Substitutions in a minibinder against a CBS domain-containing protein

The binder covered a patch on a CBS domain-containing protein from Planctomycetota, where a loop near the N-terminus ran alongside part of a helix. The surface mixed charged and nonpolar side chains with accessible backbone.

Target sequence: MQVKEVMTKDVATVDATATVEEAARMMADFNLGFLPVIHEQVTAGVITDRDLVVRVLAEKKDPQKTTVAQVMSPARQSPQDDSLDSGTGIATVAETCELAEAAALMDARGVRRAAVHDANYRITGIVSRADLPGAETAAHSI

Starting binder, 73 residues: SPDERRRRERLNRLQRLYPRARALGDTAPGKIAIAALARALELLQGSPSDDPAANRELDQMLDEIEALIDENQ

Here is the predicted structure of the unmutated complex.
Amino acid sequence: MQVKEVMTKDVATVDATATVEEAARMMADFNLGFLPVIHEQVTAGVITDRDLVVRVLAEKKDPQKTTVAQVMSPARQSPQDDSLDSGTGIATVAETCELAEAAALMDARGVRRAAVHDANYRITGIVSRADLPGAETAAHSI
Amino acid sequence: SPDERRRRERLNRLQRLYPRARALGDTAPGKIAIAALARALELLQGSPSDDPAANRELDQMLDEIEALIDENQ
């Protein structure tokens, strides 16, 4: 069974040139913990509520002048991309990833949600750790 | 599938309406439009793409939100 079979489809997105204030308002208005970032119909990355706290508020950046691109976690654009471990708190997984593999990756990264991408690295959904194997076991292992 | 395409089109419409609703600011119509868009997104994500009742309700909600925005721009 693959992640695309259990993921939440039809996710709201934000453009990379939007301000972080606009992203924060969208997160609040739609009760979202993160947004996929799109630029020219291509996935550019993801931005989380943690990014807003750590990379905007804590660094005293102006939310009306700081763009989503400036603080987002960039999407992998190639396999050789030496992505820095910036402590972003979000992972990405392929649609075709097996449920157990996605769960293991999310556990290793310490994340409760992951963005899901297609073969062209476009964000197509969101998967929650609670929807993957082993989440119920932790709740029942009292 | 045609149902999945129409579902994507509804999401795209919702996302185009959102900045217009925000542009109404902290006004009663603006707050109503934002709350209605949030409920529409919940319905869209909580229903199958081939549910004709949910799809009709979504289209009606989006039509009403757009009319509200148009009336107050």
């Amino acid at each position: 069974m693959q992640v695309k079979e259990v993921m939440t489809k039809d996710v709201a997105t934000v453009d990379a040139t939007a301000t972080v204030e606009e992203a924060a308002r969208m997160m609040a208005d739609f009760n979202l913990g993160f947004l996929p970032v799109i630029h020219e119909q291509v996935t550019a990355g993801v931005i989380t509520d943690r990014d807003l706290v750590v990379r905007v508020l804590a660094e005293k950046k102006d939310p009306q002048k700081t763009t989503v691109a400036q603080v987002m976690s960039p999407a992998r654009q190639s396999p050789q991309d030496d992505s820095l471990d910036s402590g972003t708190g979000i992972a990405t997984v392929a649609e075709t990833c097996e449920l157990a593999e996605a769960a293991a990756l999310m556990d290793a990264r310490g994340v409760r949600r992951a963005a899901v991408h297609d073969a062209n690295y476009r964000i197509t959904g969101i998967v929650s750790r609670a929807d993957l194997p082993g989440a119920e076991t932790a709740a029942h292992s009292i | 599938s045609p149902d999945e395409r129409r579902r994507r089109e509804r999401l795209n419409r919702l996302q185009r309406l959102y900045p217009r609703a925000r542009a109404l600011g902290d006004t009663a119509p603006g707050k109503i439009a934002i709350a209605a868009l949030a409920r529409a997104l919940e319905l869209l994500q909580g229903s199958p793409s081939d549910d004709p009742a949910a799809n009709r309700e979504l289209d009606q909600m989006l039509d009403e939100i757009e009319a509200l925005i148009d009336e107050n721009q």

On the target, the loop ran from T8 to T13, and the helix presented R25, M26, D29 and F30. The binder faced them with its first two helices. Every effect reported here rests on a model's assessment of a predicted interface, so neither structures nor outcomes were measured. A script chose the substitutions, and each design was made from and compared with the baseline, the best design up to that point.

1. I34A with Q45E came out behind in the prediction, and the baseline stood. In the binder's second helix, I34 had rested against target D29, and Q45 against target T8. The model could not place the variant reliably. Alanine offers less packing surface, and glutamate would bring a negative charge near target D10, so either could have been responsible.

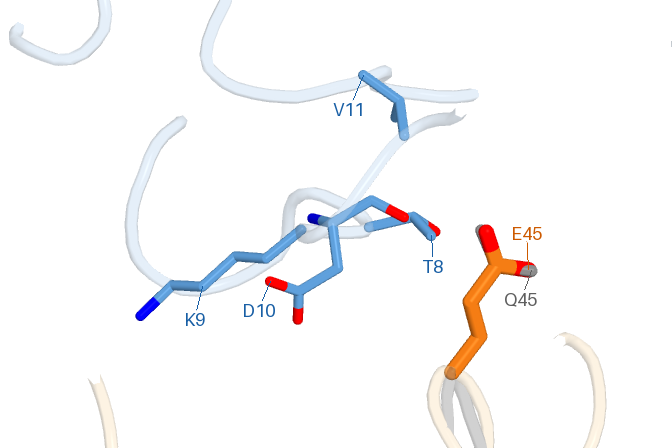
Q45E overlaid on the earlier pose near target T8, K9, D10 and V11, with the old side chain in gray, the new one in orange and the target in blue. Throughout, dashed lines are the polar contacts of just the one model drawn; the description keeps to bonds found in a majority of the models.

2. A38M with L44N was predicted to be tolerated, with little change, and was not carried forward. In the second helix, A38 had only grazed target D29 and F30, whereas the longer methionine packed against F30. L44 had brushed target D10, and asparagine made no lasting contact. Binder R22 also settled against target R25. The changes may have been minor, or may have cancelled.

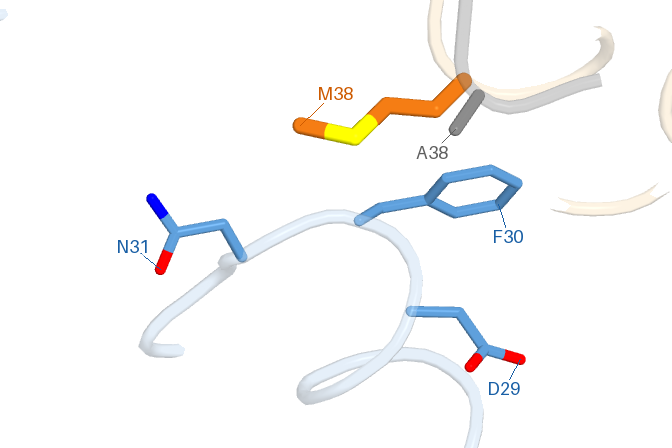
A38M beside target D29, F30 and N31.

3. Y18G with I34E was predicted to impair binding. Y18, in the first helix, had lain against target M26, D29 and F30, hydrogen bonding to D29 and to the backbone of R25 and M26. Glycine could supply none of this, while glutamate replaced the I34 side chain next to the acidic target D29. Both were plausible reasons why no dependable pose emerged.

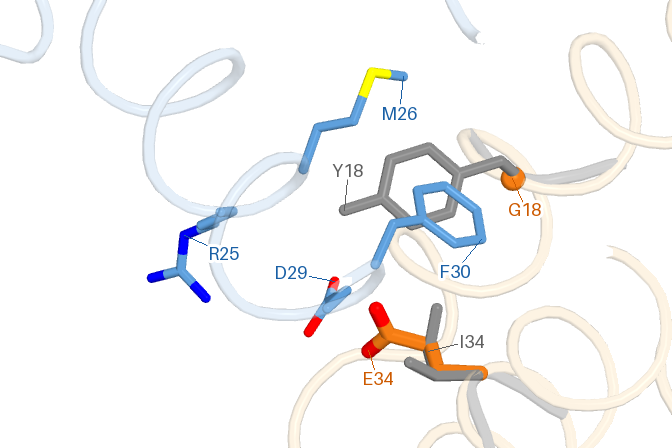
Y18G and I34E overlaid on the earlier pose, with target R25, M26, D29 and F30.

4. R7H with P19K was predicted to improve binding and became the baseline. Both lay in the first helix. R7 had formed a salt bridge with target D10, which histidine hardly reached, so that bridge appeared dispensable. Position 19 had no consistent target contact before or after, though binder R22 now packed against target R25. Replacing proline may have regularized the helix, but the pair was never separated.

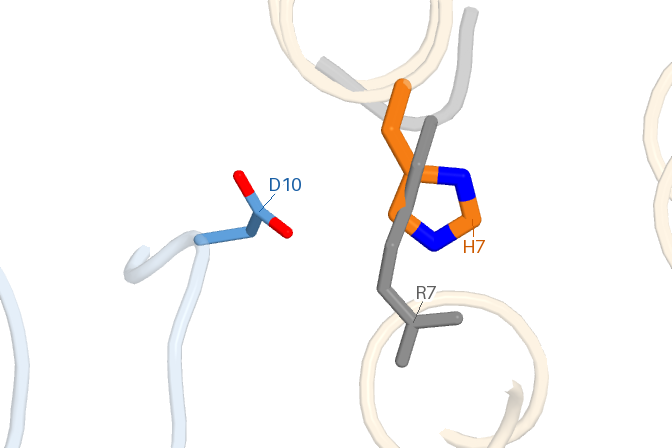
R7H next to target D10.

5. K19R with Q45I came out far behind in the prediction. K19 had made no stable contact, and arginine preserved its charge. In this baseline, Q45 both touched target T8 and hydrogen bonded to the backbone of target D10, a bond that an isoleucine side chain cannot make. That made Q45I the likelier cause, although the variant's placement was too uncertain to confirm it.

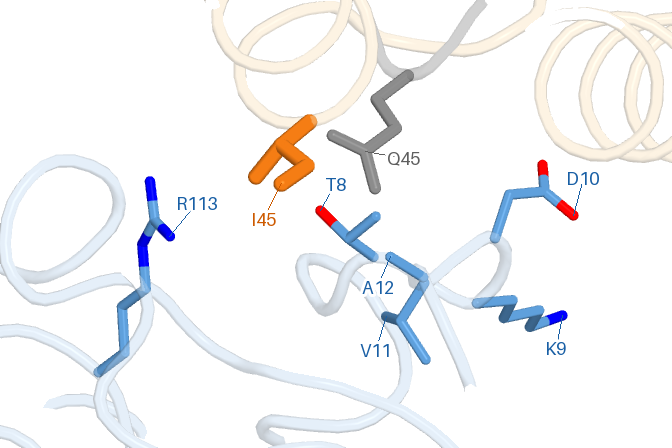
Q45I by the target loop from T8 to A12, with target R113.

6. With R22W and L37F, predicted affinity fell sharply. R22, in the first helix, had formed a salt bridge with target D29 while lying against target R25, despite their like charges. L37, in the second, had only skimmed target F30. No reliable complex was obtained. Tryptophan could not replace the salt bridge, and either new ring may have been too bulky.

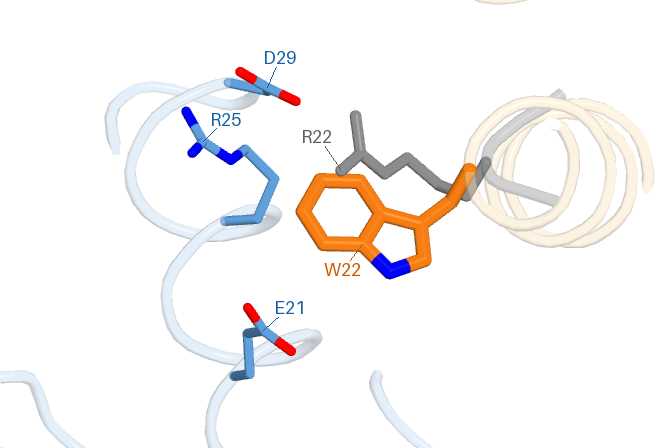
R22W among target E21, R25 and D29.

7. S49A with E57R came out ahead in the prediction, and both were carried forward. Position 49 sat in a binder loop and position 57 in the third helix, and neither engaged the target consistently before or after. The contacts did not explain the gain; an effect on the binder's own fold or overall charge was possible.

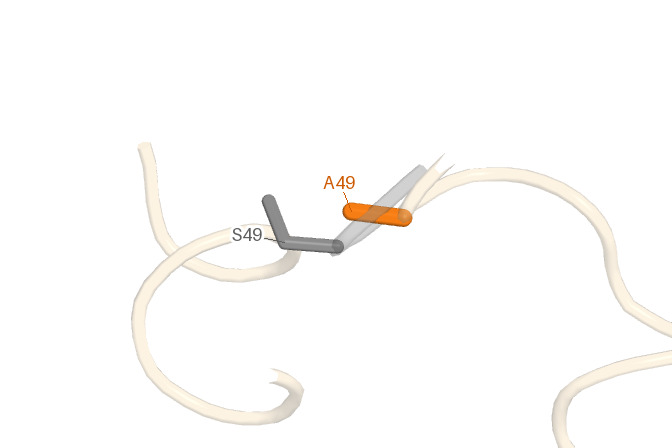
S49A, with no target residue near enough to be drawn.

8. Y18R with L41Y was predicted to be highly damaging. Y18 had packed against target M26, D29 and F30 and hydrogen bonded to D29, while L41, in the second helix, had pressed on F30. The variant had no well-defined placement. Arginine could in principle pair with D29, but it probably made a poor substitute for the aromatic ring, and tyrosine may have crowded F30.

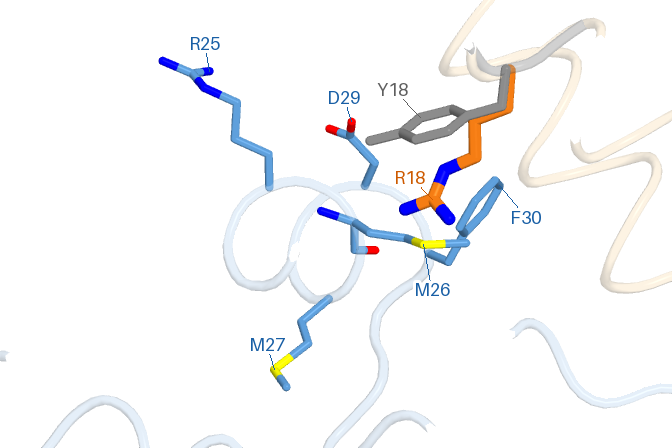
Y18R overlaid on the earlier pose, with target R25, M26, M27, D29 and F30.

9. Predicted affinity dropped steeply with R8L and L11S, both in the first helix. Position 8 only grazed target D10 as either residue. L11 had covered target D10 and V11, but serine reached only D10. Binder Q15 gained a hydrogen bond to the backbone of target V11, which apparently did not compensate. Lost nonpolar cover on V11 was the simplest explanation, though removing a positive charge near D10 may also have mattered.

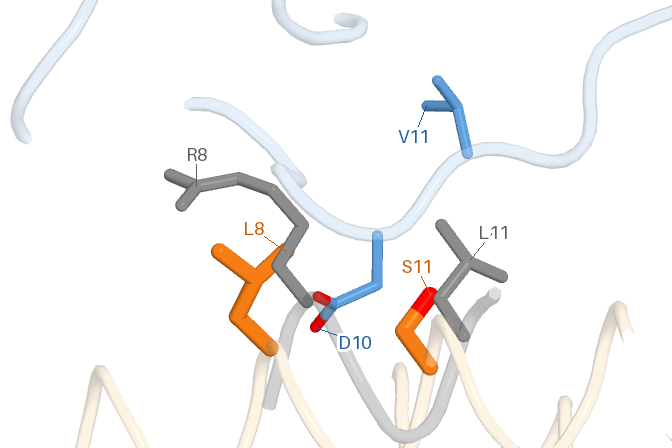
L11S and R8L facing target D10 and V11.

10. R8Y with Y18A was predicted to impair binding severely, and the model found no convincing pose. R8 had been marginal, just reaching target D10. Alanine at 18 removed the ring that spanned target M26, D29 and F30, along with the hydroxyl bonded to D29. This echoed designs 3 and 8 and pointed toward the tyrosine, although it was always replaced alongside another residue.

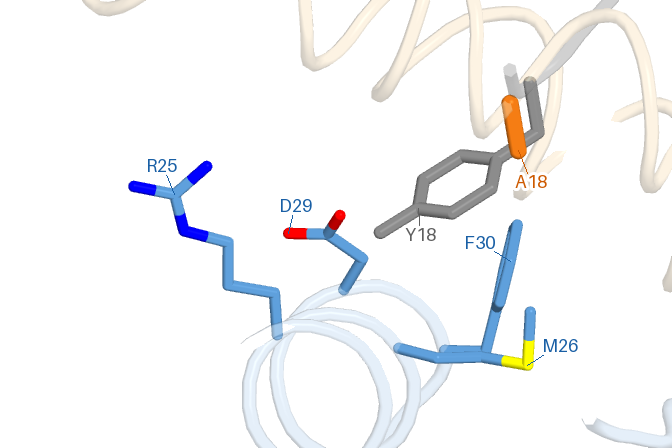
Y18A opposite target R25, M26, D29 and F30.

11. A36G with E42Q was predicted to be advantageous and became the baseline. Neither of these second-helix positions held a target contact in either form, but neighboring binder L37 now packed against target F30. A small adjustment of the helix could have brought this about, though the contacts did not show which substitution helped.

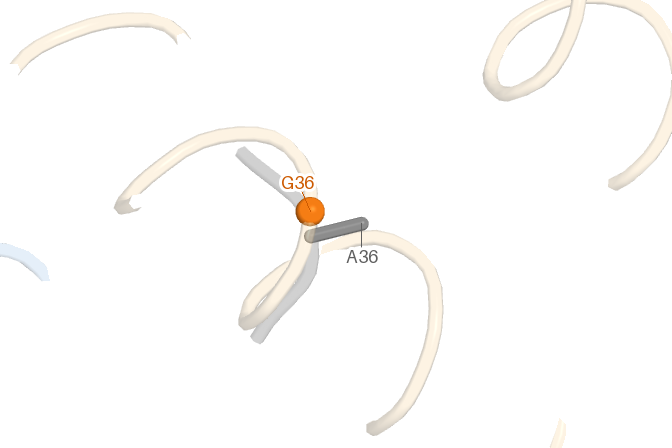
A36G, which has no target residue close enough to show.

12. L41I with Q45N came out well behind in the prediction. L41 had packed against target F30, whereas isoleucine met target A12 instead, and binder L14 and L37 lost F30 as well. Asparagine still touched target T8 but lacked the glutamine's hydrogen bond to the D10 backbone, presumably because it was one carbon shorter. The second helix thus seemed to loosen at both the aromatic ring and the loop.

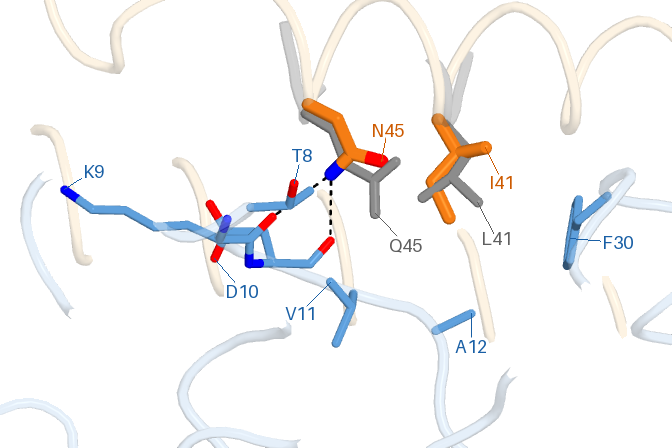
Q45N and L41I with the target loop from T8 to A12 and target F30.

13. L41I with L44I lowered predicted affinity. This time I41 kept target F30 and added V11, while position 44 moved from target D10 to V11. Binder Q45 also reached V11, and binder S47 made a backbone hydrogen bond to target K9. However, binder E4 lost its salt bridge with K9, L11 left D10, A38 left F30, and binder R8 approached the like-charged target R122. The β-branched side chains seemed to rearrange the interface at a net cost.

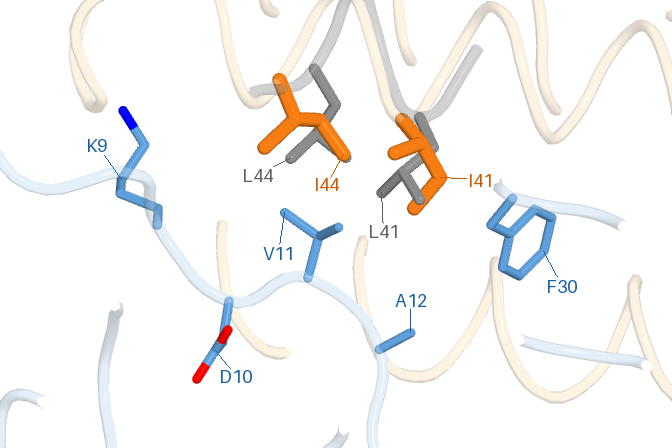
L41I and L44I near target K9, D10, V11, A12 and F30.

14. E4Q with L41I also came out behind in the prediction. E4, early in the first helix, had formed a salt bridge with target K9, and the neutral glutamine scarcely touched that lysine. I41 still packed against target F30. The lost charge pair was the visible change, but every design containing L41I fared worse, so the isoleucine may have shared the blame.

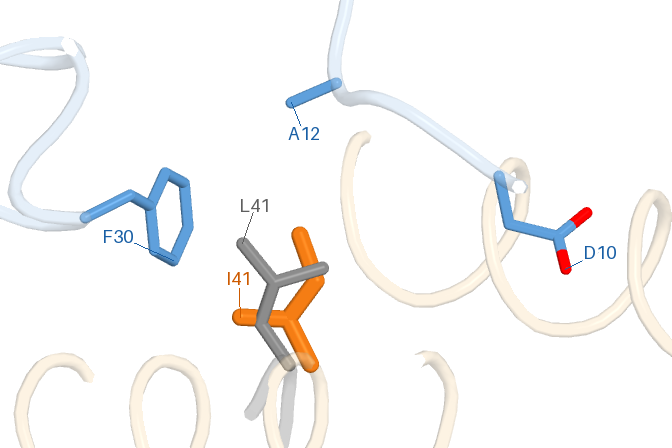
L41I with target D10, A12 and F30.

15. L11A with R22V was predicted to be damaging. Like serine before it, alanine at 11 retained target D10 but lost V11. Valine at 22 gave up the salt bridge with target D29 and only brushed R25, and binder Y18 lost its hydrogen bond to the backbone of target M26. Both replacements were probably too short to do their predecessors' work.

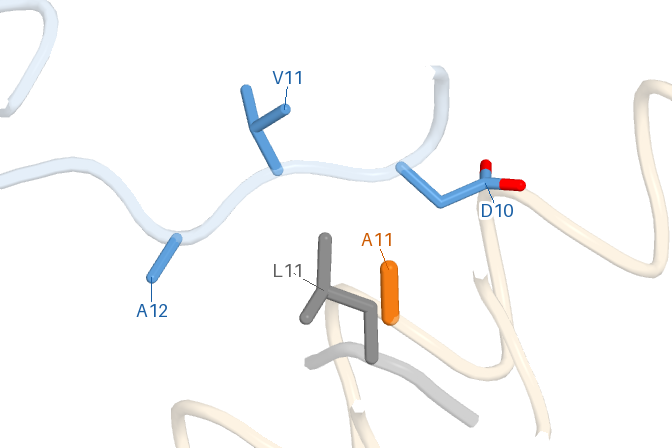
L11A beside target D10, V11 and A12.

16. L37Y with L41N caused a large fall in predicted affinity. Both leucines had packed against target F30, and without them the binder could not be positioned with any certainty. Leucine suits an aromatic face because it is nonpolar and can adjust its shape. A bulky tyrosine and a small polar asparagine probably fitted that surface poorly.

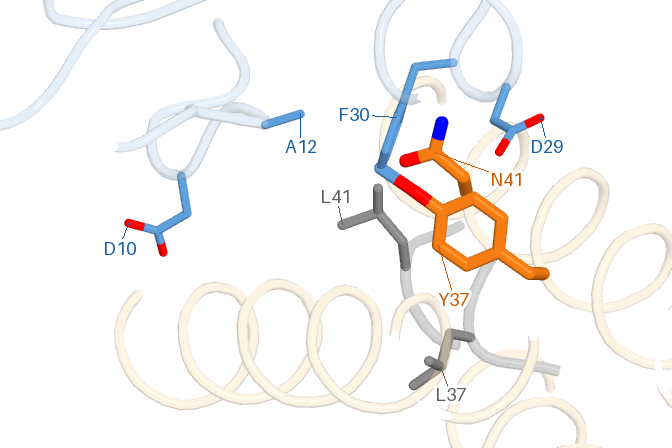
L41N and L37Y around target D10, A12, D29 and F30.

17. R8M with R22E was predicted to weaken binding greatly. Methionine lost the faint contact of R8 with target D10. Glutamate at 22 formed a salt bridge with target R25, but it now sat close to target D29, the arginine's former partner, with the same charge. The pose shifted and binder L37 came off target F30. This suggested that pairing with D29 was worth more than pairing with R25, though R8M could have contributed.

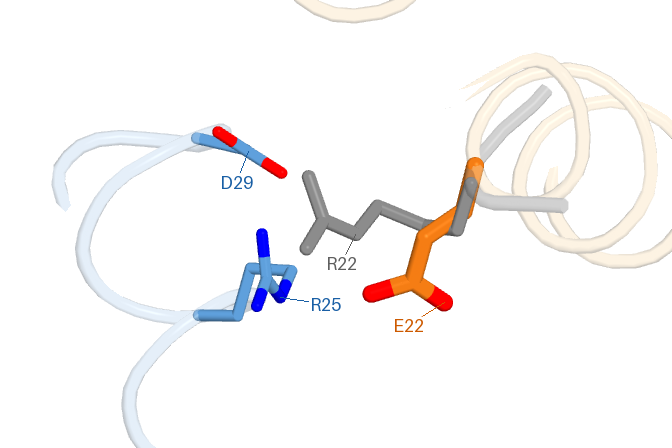
R22E with target R25 and D29.

18. L14F with L44N came out far behind in the prediction. L14, in the first helix, had packed against target F30, and phenylalanine touched A12 as well. N44 only grazed target D10, where leucine had packed. The binder shifted: its Q15 gained a hydrogen bond to target T13 but left A12, its E4 lost target K9, and its L11 lost D10. Since L44N was tolerated in design 2, the larger ring was the likelier culprit, although L44 had been less engaged in that earlier baseline.

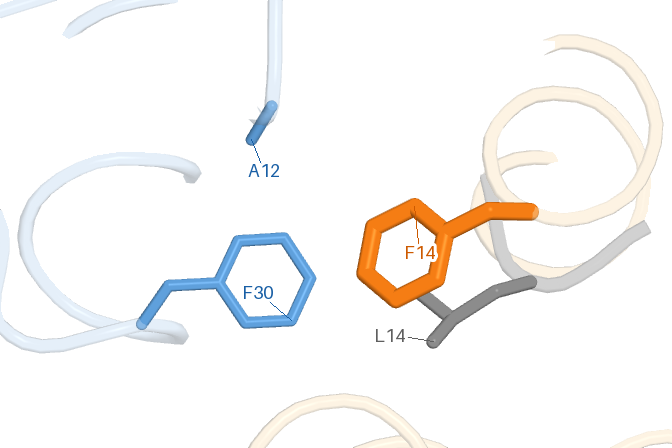
L14F against target A12 and F30.

The best design overall was design 11, carrying R7H, P19K, A36G, E42Q, S49A and E57R. It came out far ahead of the start in the prediction, with a confidently modelled interface. None of its substitutions made a firm target contact, so the gains were probably indirect.

Final binder: SPDERRHRERLNRLQRLYKRARALGDTAPGKIAIAGLARALQLLQGSPADDPAANRRLDQMLDEIEALIDENQ

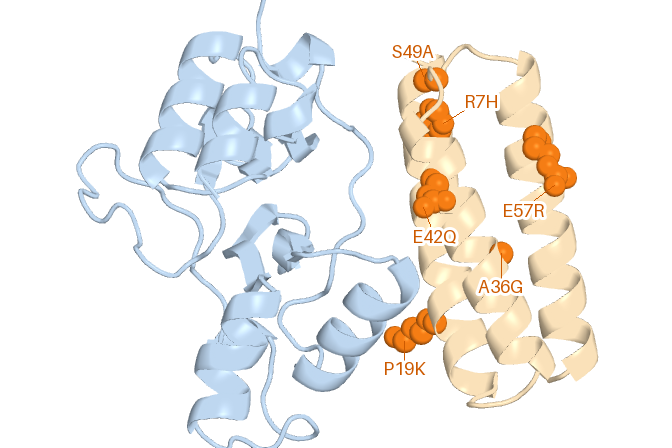
The final complex, with the target in pale blue, the binder in pale orange and the side chains that differ from the start as orange spheres.

Since substitutions always came in pairs, the preference at any one position remained an inference. The predictions favored a nonpolar cradle for target F30, built from binder L14, L37, A38 and L41. Beside it they favored tyrosine at 18, spanning target M26, D29 and F30 with both packing and hydrogen bonds, and a long positive side chain at 22 to pair with D29, against which binder I34 also rested.

Along the target loop, the predictions favored leucine at 11 to cover V11, glutamine at 45 to reach the D10 backbone and, less certainly, glutamate at 4 to pair with K9. Binder L44 lay against target D10, and binder Q15, never varied, bonded to the backbone of target T13. The changes to avoid, by these predictions, were aromatic, polar or β-branched replacements for the leucines around F30, negative charge next to D29, and shorter side chains at 11, 18, 22 or 45.